# A computed minibinder against a peptidase inhibitor family I36 protein

The target is a peptidase inhibitor family I36 protein from Actinoallomurus.

Target sequence: MKKMTGGALLAGLVLLGLSGAPAAQADSRNASDIAHVTSTKYLCIYQNDNYGGGRFCVAPRGSGFTTVDLPGKHWQNKSGRVDNAASSMKNATRCKARLRDTRYYGAKEYYVKPGPNSNDADLTKNKNNPRFDNKTSQIVIDCPR

Starting minibinder: MSNLPEIEKLLLKAAKGDKAAEKELEKLIEEETRKVEAGEVDASDELFDYMELVGYAMKNGLKKVAKQLDKLIDAMIDQAMKKQ

Predicted starting complex, target first:
Amino acid sequence: MKKMTGGALLAGLVLLGLSGAPAAQADSRNASDIAHVTSTKYLCIYQNDNYGGGRFCVAPRGSGFTTVDLPGKHWQNKSGRVDNAASSMKNATRCKARLRDTRYYGAKEYYVKPGPNSNDADLTKNKNNPRFDNKTSQIVIDCPR
Amino acid sequence: MSNLPEIEKLLLKAAKGDKAAEKELEKLIEEETRKVEAGEVDASDELFDYMELVGYAMKNGLKKVAKQLDKLIDAMIDQAMKKQ
């Protein structure tokens, strides 16, 4: 438990030294059908516009809903909080998604279309949403069965 | 074919202060990035593995390597965007 939250960095070291698993990597290169399935891979939000700054990526767990709460989360490539701090987004899944502001119930949501070409370089400049920069506190990914 | 195992191996050596390994690592990441951008390698399934390597590089003071890995991750995300 503690190792998965605070000690994950040591597990990362172990993964680097012990998990250099060429066999697993070789398996992925030979599985073209699996590659097609895994092309519904992740949705990423970014601290700055134009996909800059901090980056936080999540993967759908399978078909149906995947919900990720951002309070307590940090950027995956730098220090800093993710909650209410995203200004751009790339959706590399074939799933719909919603960026949600959970500070008020029933508040506006940013609707993310399924891929391909599902991205927004500046969440302040939306025809269908007045502003959503620095408002995302939850990501809901909705993958069809 | 992805270079993730070789990158992991060199990163461990560089974190221990091996400057020759660090230099070779920088070359390997740059070449891997070129391959991903060119579509010669599909590394998009390894995204989260590389993200852990960014954290490791940063923790060990390998700032240039961390930035190079971050750039490679961006290329992998773009690759995933194109393959939908």

Every structure and binding effect described here comes from computational prediction; none was measured.

## Round 1: glutamate 8 to glutamine, methionine 51 to isoleucine

In the starting design, Glu8 on helix 1 had no lasting contact with the target. Met51, on helix 3, lay against the target's Cys57 and Gln76. The pair of mutations was predicted to strengthen binding, and both were carried into the parent sequence. Ile51 kept Gln76 but gave up Cys57, while the binder's Met58 gained contact with the target's Lys78. The pose moved, and these contacts alone do not explain the gain or divide it between the mutations.

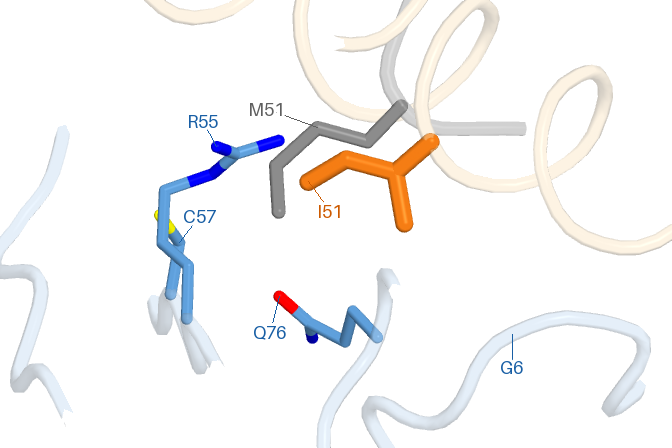
Binder mutation methionine 51 to isoleucine, old side chain gray and new one orange, near the target's Gly6, Arg55, Cys57 and Gln76 in blue. The close-ups each come from a single predicted structure, whose polar contacts are dashed; the description keeps to bonds found in a majority of the models.

## Round 2: isoleucine 77 to threonine, lysine 83 to tryptophan

Both residues sit on helix 4. Ile77 rested on the target's Cys44, and Lys83 touched nothing consistently. Together the mutations were predicted to weaken binding greatly, so the parent sequence did not change. Thr77 now met the target's Tyr42 instead of Cys44, and Trp83 found no stable partner. A likely factor is that threonine is smaller and more polar than isoleucine, though the tryptophan may share the blame.

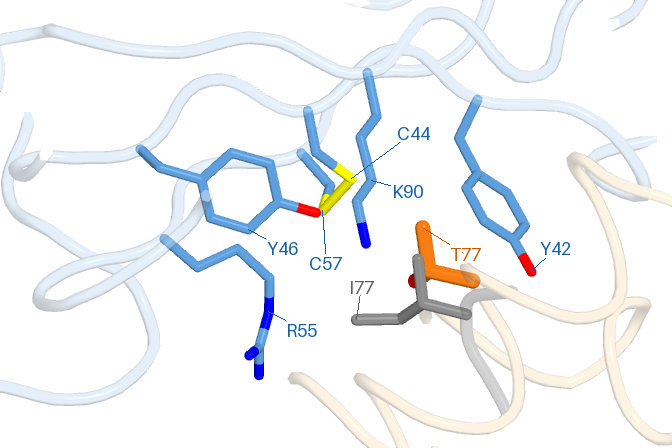
Binder mutation isoleucine 77 to threonine, with the target's Tyr42, Cys44, Tyr46, Arg55, Cys57 and Lys90.

## Round 3: phenylalanine 48 to aspartate, isoleucine 51 to threonine

On helix 3, Phe48 covered the target's Tyr42, Cys57, Val58 and Ala59, with Ile51 against Gln76. Changing both was predicted to cost a large amount of binding, and neither mutation was kept. The model gave no reliable placement for the variant, so its new contacts cannot be described. Putting a charge where a large aromatic ring had been probably hurt, but the two effects were not separated.

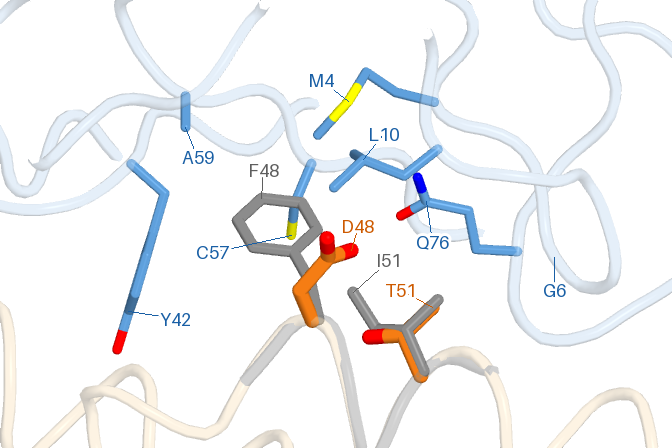
Binder mutations phenylalanine 48 to aspartate and isoleucine 51 to threonine, laid onto the earlier design's pose, with the target's Met4, Gly6, Leu10, Tyr42, Cys57, Ala59 and Gln76.

## Round 4: isoleucine 73 to valine, aspartate 74 to glutamate

These helix 4 neighbors both engaged the target's Arg55, Ile73 by packing and Asp74 through a salt bridge. Predicted binding was essentially unchanged, and the parent sequence was retained. Val73 stayed on Arg55. Glu74 kept the salt bridge, added another to the target's Lys90, and reached Tyr46 with a hydrogen bond. Both mutations preserve the character of the original side chain, which may be why they were tolerated; the extra contacts brought no clear predicted benefit.

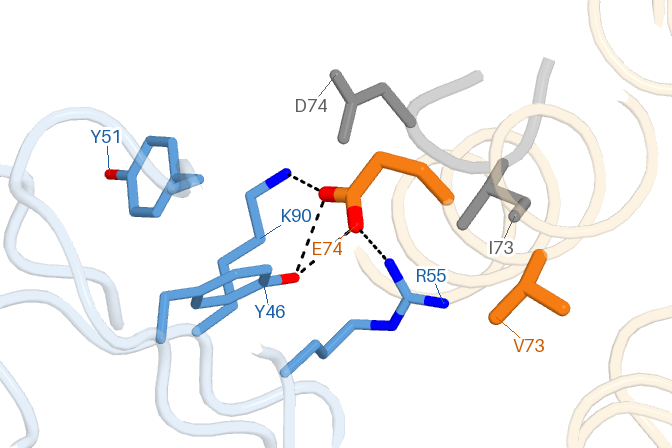
Binder mutations aspartate 74 to glutamate and isoleucine 73 to valine, with the target's Tyr46, Tyr51, Arg55 and Lys90.

## Round 5: serine 44 to valine, isoleucine 51 to methionine

Ser44, in the loop before helix 3, offered a backbone hydrogen bond to the target's Tyr42. The second mutation restored the starting design's methionine in place of Ile51, which lay on Gln76. The result was predicted to be much weaker binding, and the parent sequence stood. Yet Val44 kept the backbone hydrogen bond and packed on the target's Lys41 and Tyr42, while Met51 regained Cys57 alongside Gln76. The contacts do not account for the loss.

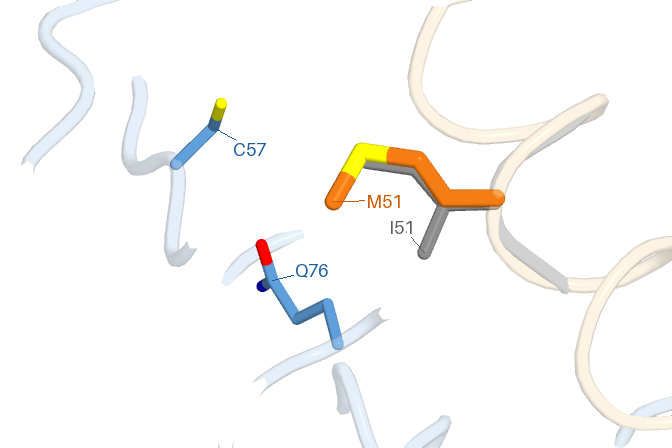
Binder mutation isoleucine 51 to methionine, the old binder laid onto the new pose, with the target's Cys57 and Gln76.

## Round 6: phenylalanine 48 to leucine, aspartate 70 to serine

Phe48 held its four-residue patch of Tyr42, Cys57, Val58 and Ala59. Asp70, on helix 4, formed a salt bridge with the target's Arg55 and a hydrogen bond to Asn77. This combination was predicted to weaken binding severely and was dropped. In a shifted pose, Leu48 only grazed the target's Arg29 and Ile34, and Ser70 kept just a hydrogen bond to Arg55. Loss of the aromatic ring and of the negative charge are both plausible causes.

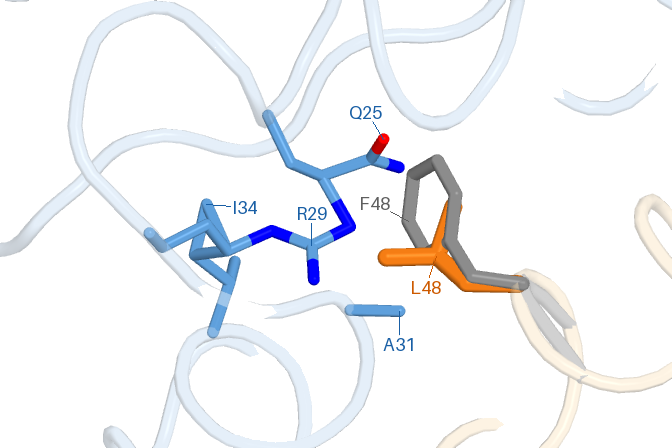
Binder mutation phenylalanine 48 to leucine, the old binder laid onto the new pose, with the target's Gln25, Arg29, Ala31 and Ile34.

## Round 7: aspartate 78 to lysine, glutamine 84 to tyrosine

Asp78, on helix 4, paired with the target's Lys90. Gln84, at the C-terminal end, packed on Ala92 and Pro116, and its side chain hydrogen-bonded to the backbone of Thr93. Predicted binding fell sharply, leaving the parent sequence in place. Lys78 made no lasting contact, and Tyr84 rested on the target's Arg94 alone. Lysine would be expected to repel Lys90, a reasonable partial explanation.

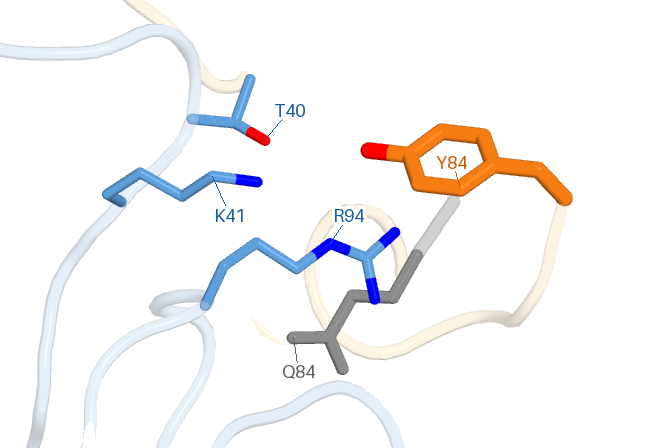
Binder mutation glutamine 84 to tyrosine, the old binder laid onto the new pose, with the target's Thr40, Lys41 and Arg94.

## Round 8: aspartate 45 to serine, isoleucine 77 to leucine

Asp45, in the loop beside Ser44, made a salt bridge with the target's Lys41, and Ile77 packed on Cys44. The two mutations were predicted to weaken binding by a wide margin, so neither went forward. No trustworthy pose emerged for the variant. Serine cannot supply the charge that paired with Lys41, which may matter, but the leucine's share is unknown.

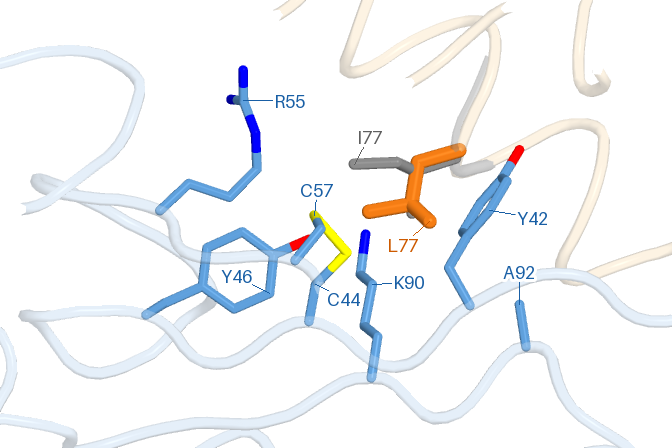
Binder mutation isoleucine 77 to leucine, laid onto the earlier design's pose, with the target's Tyr42, Cys44, Tyr46, Arg55, Cys57, Lys90 and Ala92.

## Round 9: isoleucine 51 to valine, glutamate 52 to lysine

Ile51 sat on the target's Gln76; its helix 3 neighbor Glu52 had no stable contact. Binding was predicted to stay about level, and the parent sequence was kept. Val51 remained on Gln76, Lys52 made slight contact with the target's Leu9, Val14 and Gln25, and the backbone of the binder's Met76 gained a hydrogen bond to Tyr42. Valine's similarity to isoleucine probably helps explain the small effect.

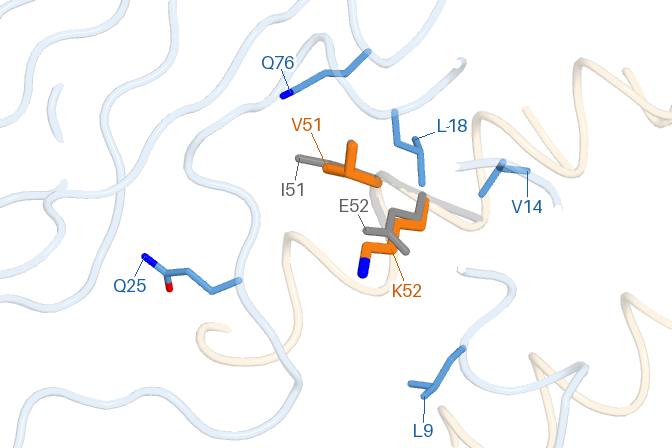
Binder mutations glutamate 52 to lysine and isoleucine 51 to valine, the old binder laid onto the new pose, with the target's Leu9, Val14, Leu18, Gln25 and Gln76.

## Round 10: phenylalanine 48 to tryptophan, alanine 80 to tyrosine

Phe48 covered Tyr42, Cys57, Val58 and Ala59, while Ala80, on helix 4, lay against the target's Tyr42. Enlarging both side chains was predicted to weaken binding strongly, and the parent sequence was left alone. The variant had no dependable pose. Lack of room for the added bulk is one possible reason, though either residue could be responsible.

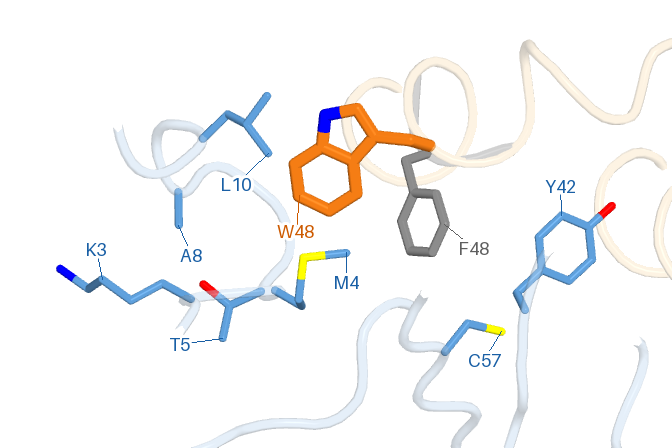
Binder mutation phenylalanine 48 to tryptophan, laid onto the earlier design's pose, with the target's Lys3, Met4, Thr5, Ala8, Leu10, Tyr42 and Cys57.

## Round 11: glycine 55 to glutamine, lysine 83 to glutamine

Gly55 on helix 3 and Lys83 on helix 4 both lacked a consistent target contact. Together, their mutations were predicted to strengthen binding, and both joined the parent sequence. Gln55 lightly touched the target's Gln76, Gln83 did the same with Lys41, and Met76 gained a backbone hydrogen bond to Tyr42. Replacing Lys83 also removed a positive charge near Lys41, a possible contribution that this pairing cannot isolate.

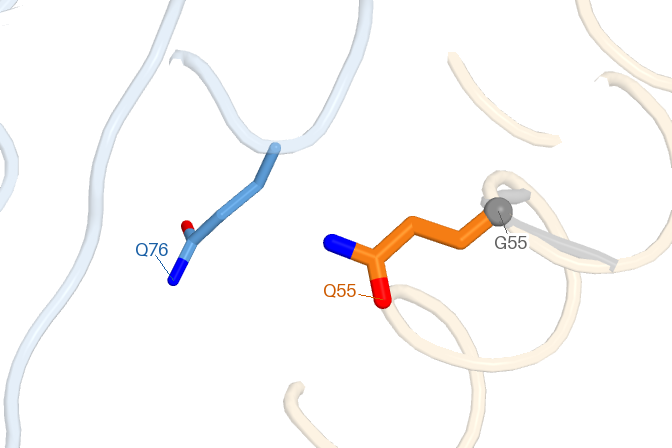
Binder mutation glycine 55 to glutamine, the old binder laid onto the new pose, with the target's Gln76.

## Round 12: phenylalanine 48 to alanine, glutamine 84 to valine

Phe48 still covered its patch, and Gln84's side chain hydrogen-bonded to the backbone of the target's Ala92 and Thr93. The double mutant was predicted to bind less well than the parent sequence, which remained in use. Val84 packed on more residues, from Lys41 to Pro116, and its backbone hydrogen-bonded to Arg94. Ala48, however, kept only a faint contact with Ile34. Loss of the large ring probably outweighed the contacts gained at the C-terminus.

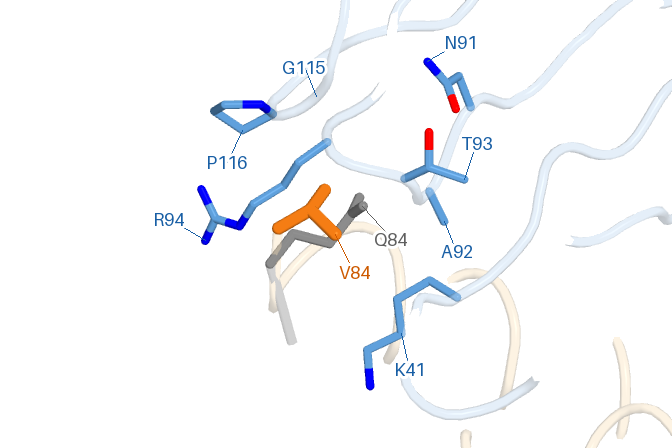
Binder mutation glutamine 84 to valine, with the target's Lys41, Asn91, Ala92, Thr93, Arg94, Gly115 and Pro116.

## Round 13: glutamate 46 to aspartate, isoleucine 51 to leucine

Glu46, in the loop before helix 3, had no steady partner, and Ile51 packed on the target's Gln76. These modest mutations were predicted to weaken binding, and they were not adopted. Asp46 also lacked a partner, while Leu51 still met Gln76. The listed contacts therefore offer no explanation beyond a shift in pose.

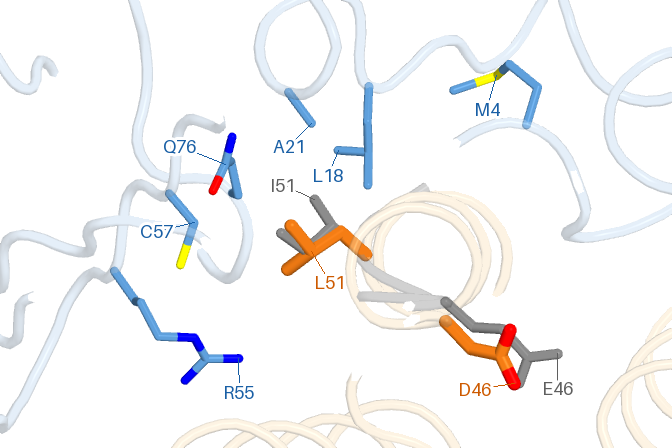
Binder mutations isoleucine 51 to leucine and glutamate 46 to aspartate, with the target's Met4, Leu18, Ala21, Arg55, Cys57 and Gln76.

## Round 14: leucine 47 to isoleucine, aspartate 70 to serine

Leu47, on helix 3, packed on the target's Tyr42 and Cys57. Asp70 again bridged to Arg55 and hydrogen-bonded to Asn77. A large drop in binding was predicted, and the parent sequence persisted. Ile47 lost its contacts, Ser70 merely brushed Arg55, and the nearby Ser44 and Asp45 let go of Lys41 and Tyr42. Serine's lack of charge may have contributed, but the whole loop region was disturbed.

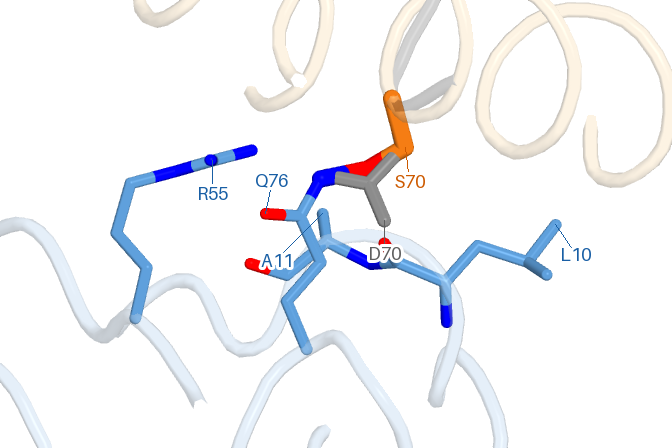
Binder mutation aspartate 70 to serine, the old binder laid onto the new pose, with the target's Leu10, Ala11, Arg55 and Gln76.

## Round 15: leucine 12 to glutamate, aspartate 70 to asparagine

Leu12, on helix 1, made marginal contact with the target's Leu13; Asp70 kept its links to Arg55 and Asn77. Binding was predicted to be nearly unaffected, and the parent sequence was retained. Glu12 approached Gly6 only lightly. Asn70 held a hydrogen bond to Arg55 but lost the salt bridge and Asn77. Asparagine's similar size and polarity may partly compensate for the missing charge.

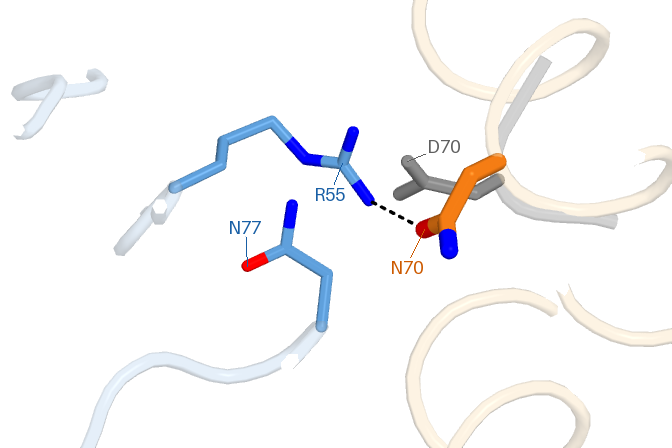
Binder mutation aspartate 70 to asparagine, with the target's Arg55 and Asn77.

## Round 16: serine 44 to methionine, phenylalanine 48 to leucine

Ser44 hydrogen-bonded to the target's Lys41 and, through its backbone, to Tyr42; Phe48 covered its usual patch. The mutations were predicted to weaken binding heavily and went no further. Met44 packed on Lys41 and Tyr42 without those hydrogen bonds, and Leu48 retained only Tyr42. Asp45 also lost its salt bridge with Lys41. Leucine's smaller, nonaromatic side chain is a likely contributor, alongside the change at 44.

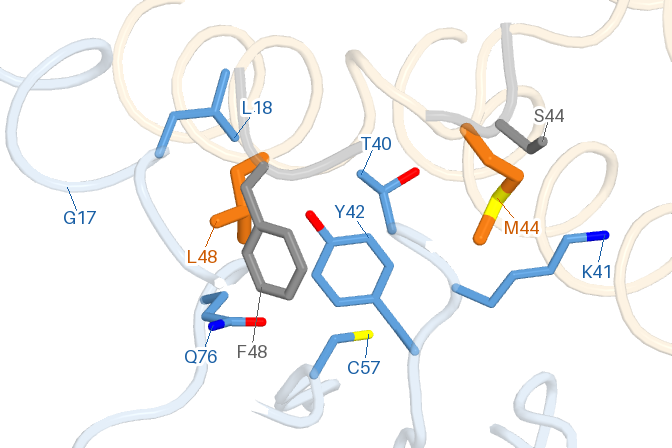
Binder mutations phenylalanine 48 to leucine and serine 44 to methionine, with the target's Gly17, Leu18, Thr40, Lys41, Tyr42, Cys57 and Gln76.

## Round 17: tyrosine 56 to lysine, glutamine 83 to asparagine

Tyr56, on helix 3, had no stable target contact, and Gln83 touched Lys41 only lightly. Predicted binding held roughly steady, so the parent sequence carried on unchanged. Neither new residue made a lasting contact, and Met76 lost its backbone hydrogen bond to Tyr42. The simplest inference is that these two side chains contribute little directly.

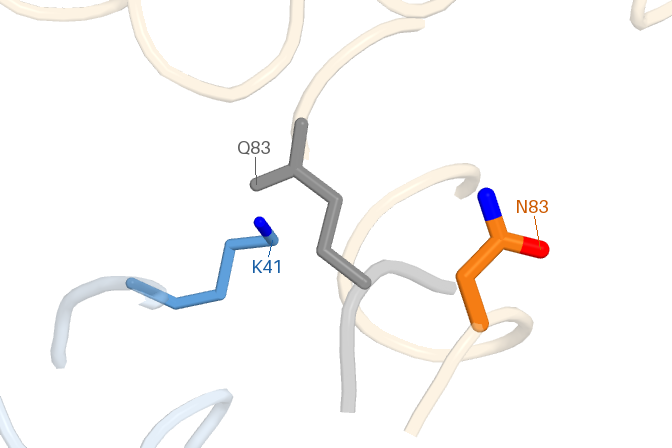
Binder mutation glutamine 83 to asparagine, with the target's Lys41.

## Round 18: aspartate 45 to proline, methionine 81 to phenylalanine

Asp45 paired with the target's Lys41. Met81, on helix 4, packed on Lys90, Asn91, Ala92 and Asn119. The pair was predicted to weaken binding greatly, and the parent sequence was preserved. Pro45 just reached Thr38 and Thr40, while Phe81 kept only Ala92 and Asn119. Ser44 also lost its hydrogen bond to Lys41. Proline cannot replace aspartate's charge, a probable part of the loss.

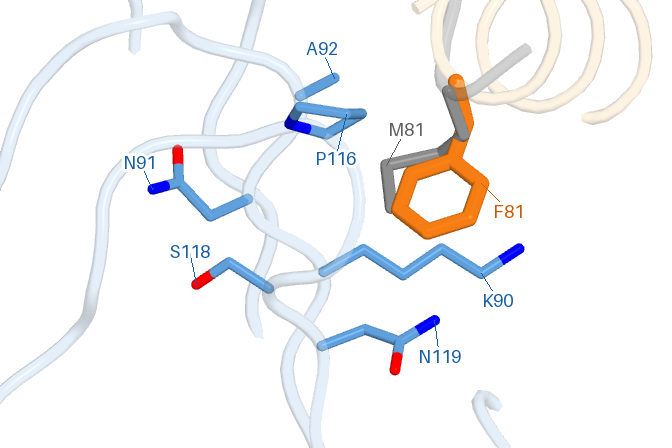
Binder mutation methionine 81 to phenylalanine, with the target's Lys90, Asn91, Ala92, Pro116, Ser118 and Asn119.

## Round 19: glutamate 52 to lysine, methionine 58 to glutamine

Glu52 brushed the target's Leu9 and Leu10, and Met58, also on helix 3, packed on Asn77 and Lys78. Binding was predicted to remain about the same, and neither mutation was taken up. Lys52 had no steady contact, whereas the side chain of Gln58 hydrogen-bonded to the backbone of Asn77. That polar contact may offset the lost packing.

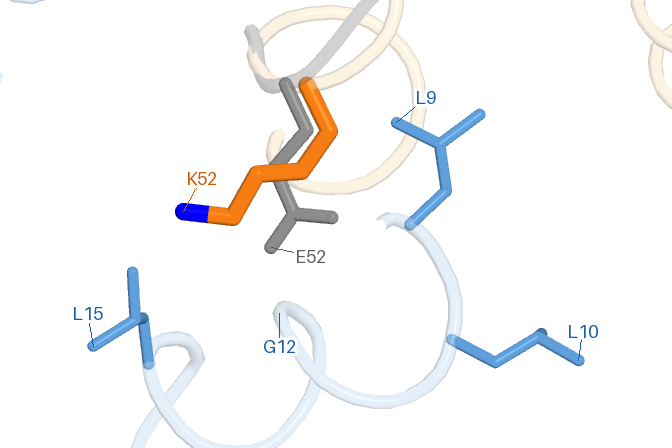
Binder mutation glutamate 52 to lysine, with the target's Leu9, Leu10, Gly12 and Leu15.

## The final design

The best design overall was the parent sequence set in round 11. It carries glutamate 8 to glutamine, methionine 51 to isoleucine, glycine 55 to glutamine and lysine 83 to glutamine, and is predicted to bind far more strongly than the starting design.

Final minibinder: MSNLPEIQKLLLKAAKGDKAAEKELEKLIEEETRKVEAGEVDASDELFDYIELVQYAMKNGLKKVAKQLDKLIDAMIDQAMKQQ

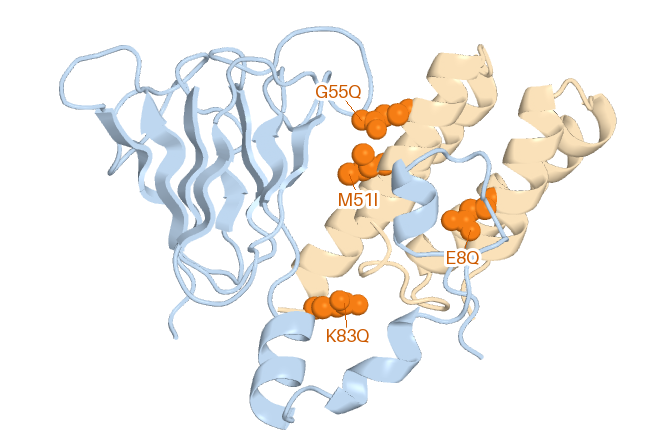
The whole final complex, with the target pale blue, the binder pale orange and the side chains that differ from the start shown as orange spheres.

## What this target wants from a binder

The predictions favor a nonpolar center on helix 3. Phe48 covers the target's Tyr42, Cys57, Val58 and Ala59, and every replacement tried, whether charged, smaller or larger, came with weaker predicted binding. Each had a partner mutation, so the size of its own effect is uncertain. Leu47 and Ile77 extend this surface and also appear worth keeping. At 51, isoleucine or valine looks preferable to methionine, leucine or threonine, with the same caution.

Around that center, the predictions favor negative charges facing the target's basic residues: Asp45 toward Lys41, Asp74 toward Arg55 and Asp78 toward Lys90. Glutamate seems acceptable at 74. Position 70 tolerated asparagine, so charge is not strictly required there, but both combinations containing serine fared badly. Ser44 is best left alone, since both nonpolar replacements accompanied large predicted losses.

At the far end, Met81 and Gln84 are the favored choices near Ala92, although their replacements were never tested alone. Positions 52, 56 and 58 look more permissive, and 83 accepted glutamine or asparagine. What the predictions advise against is losing Phe48, placing a positive charge at 78, or removing the charge at 45. They also caution that more contacts do not guarantee stronger predicted binding.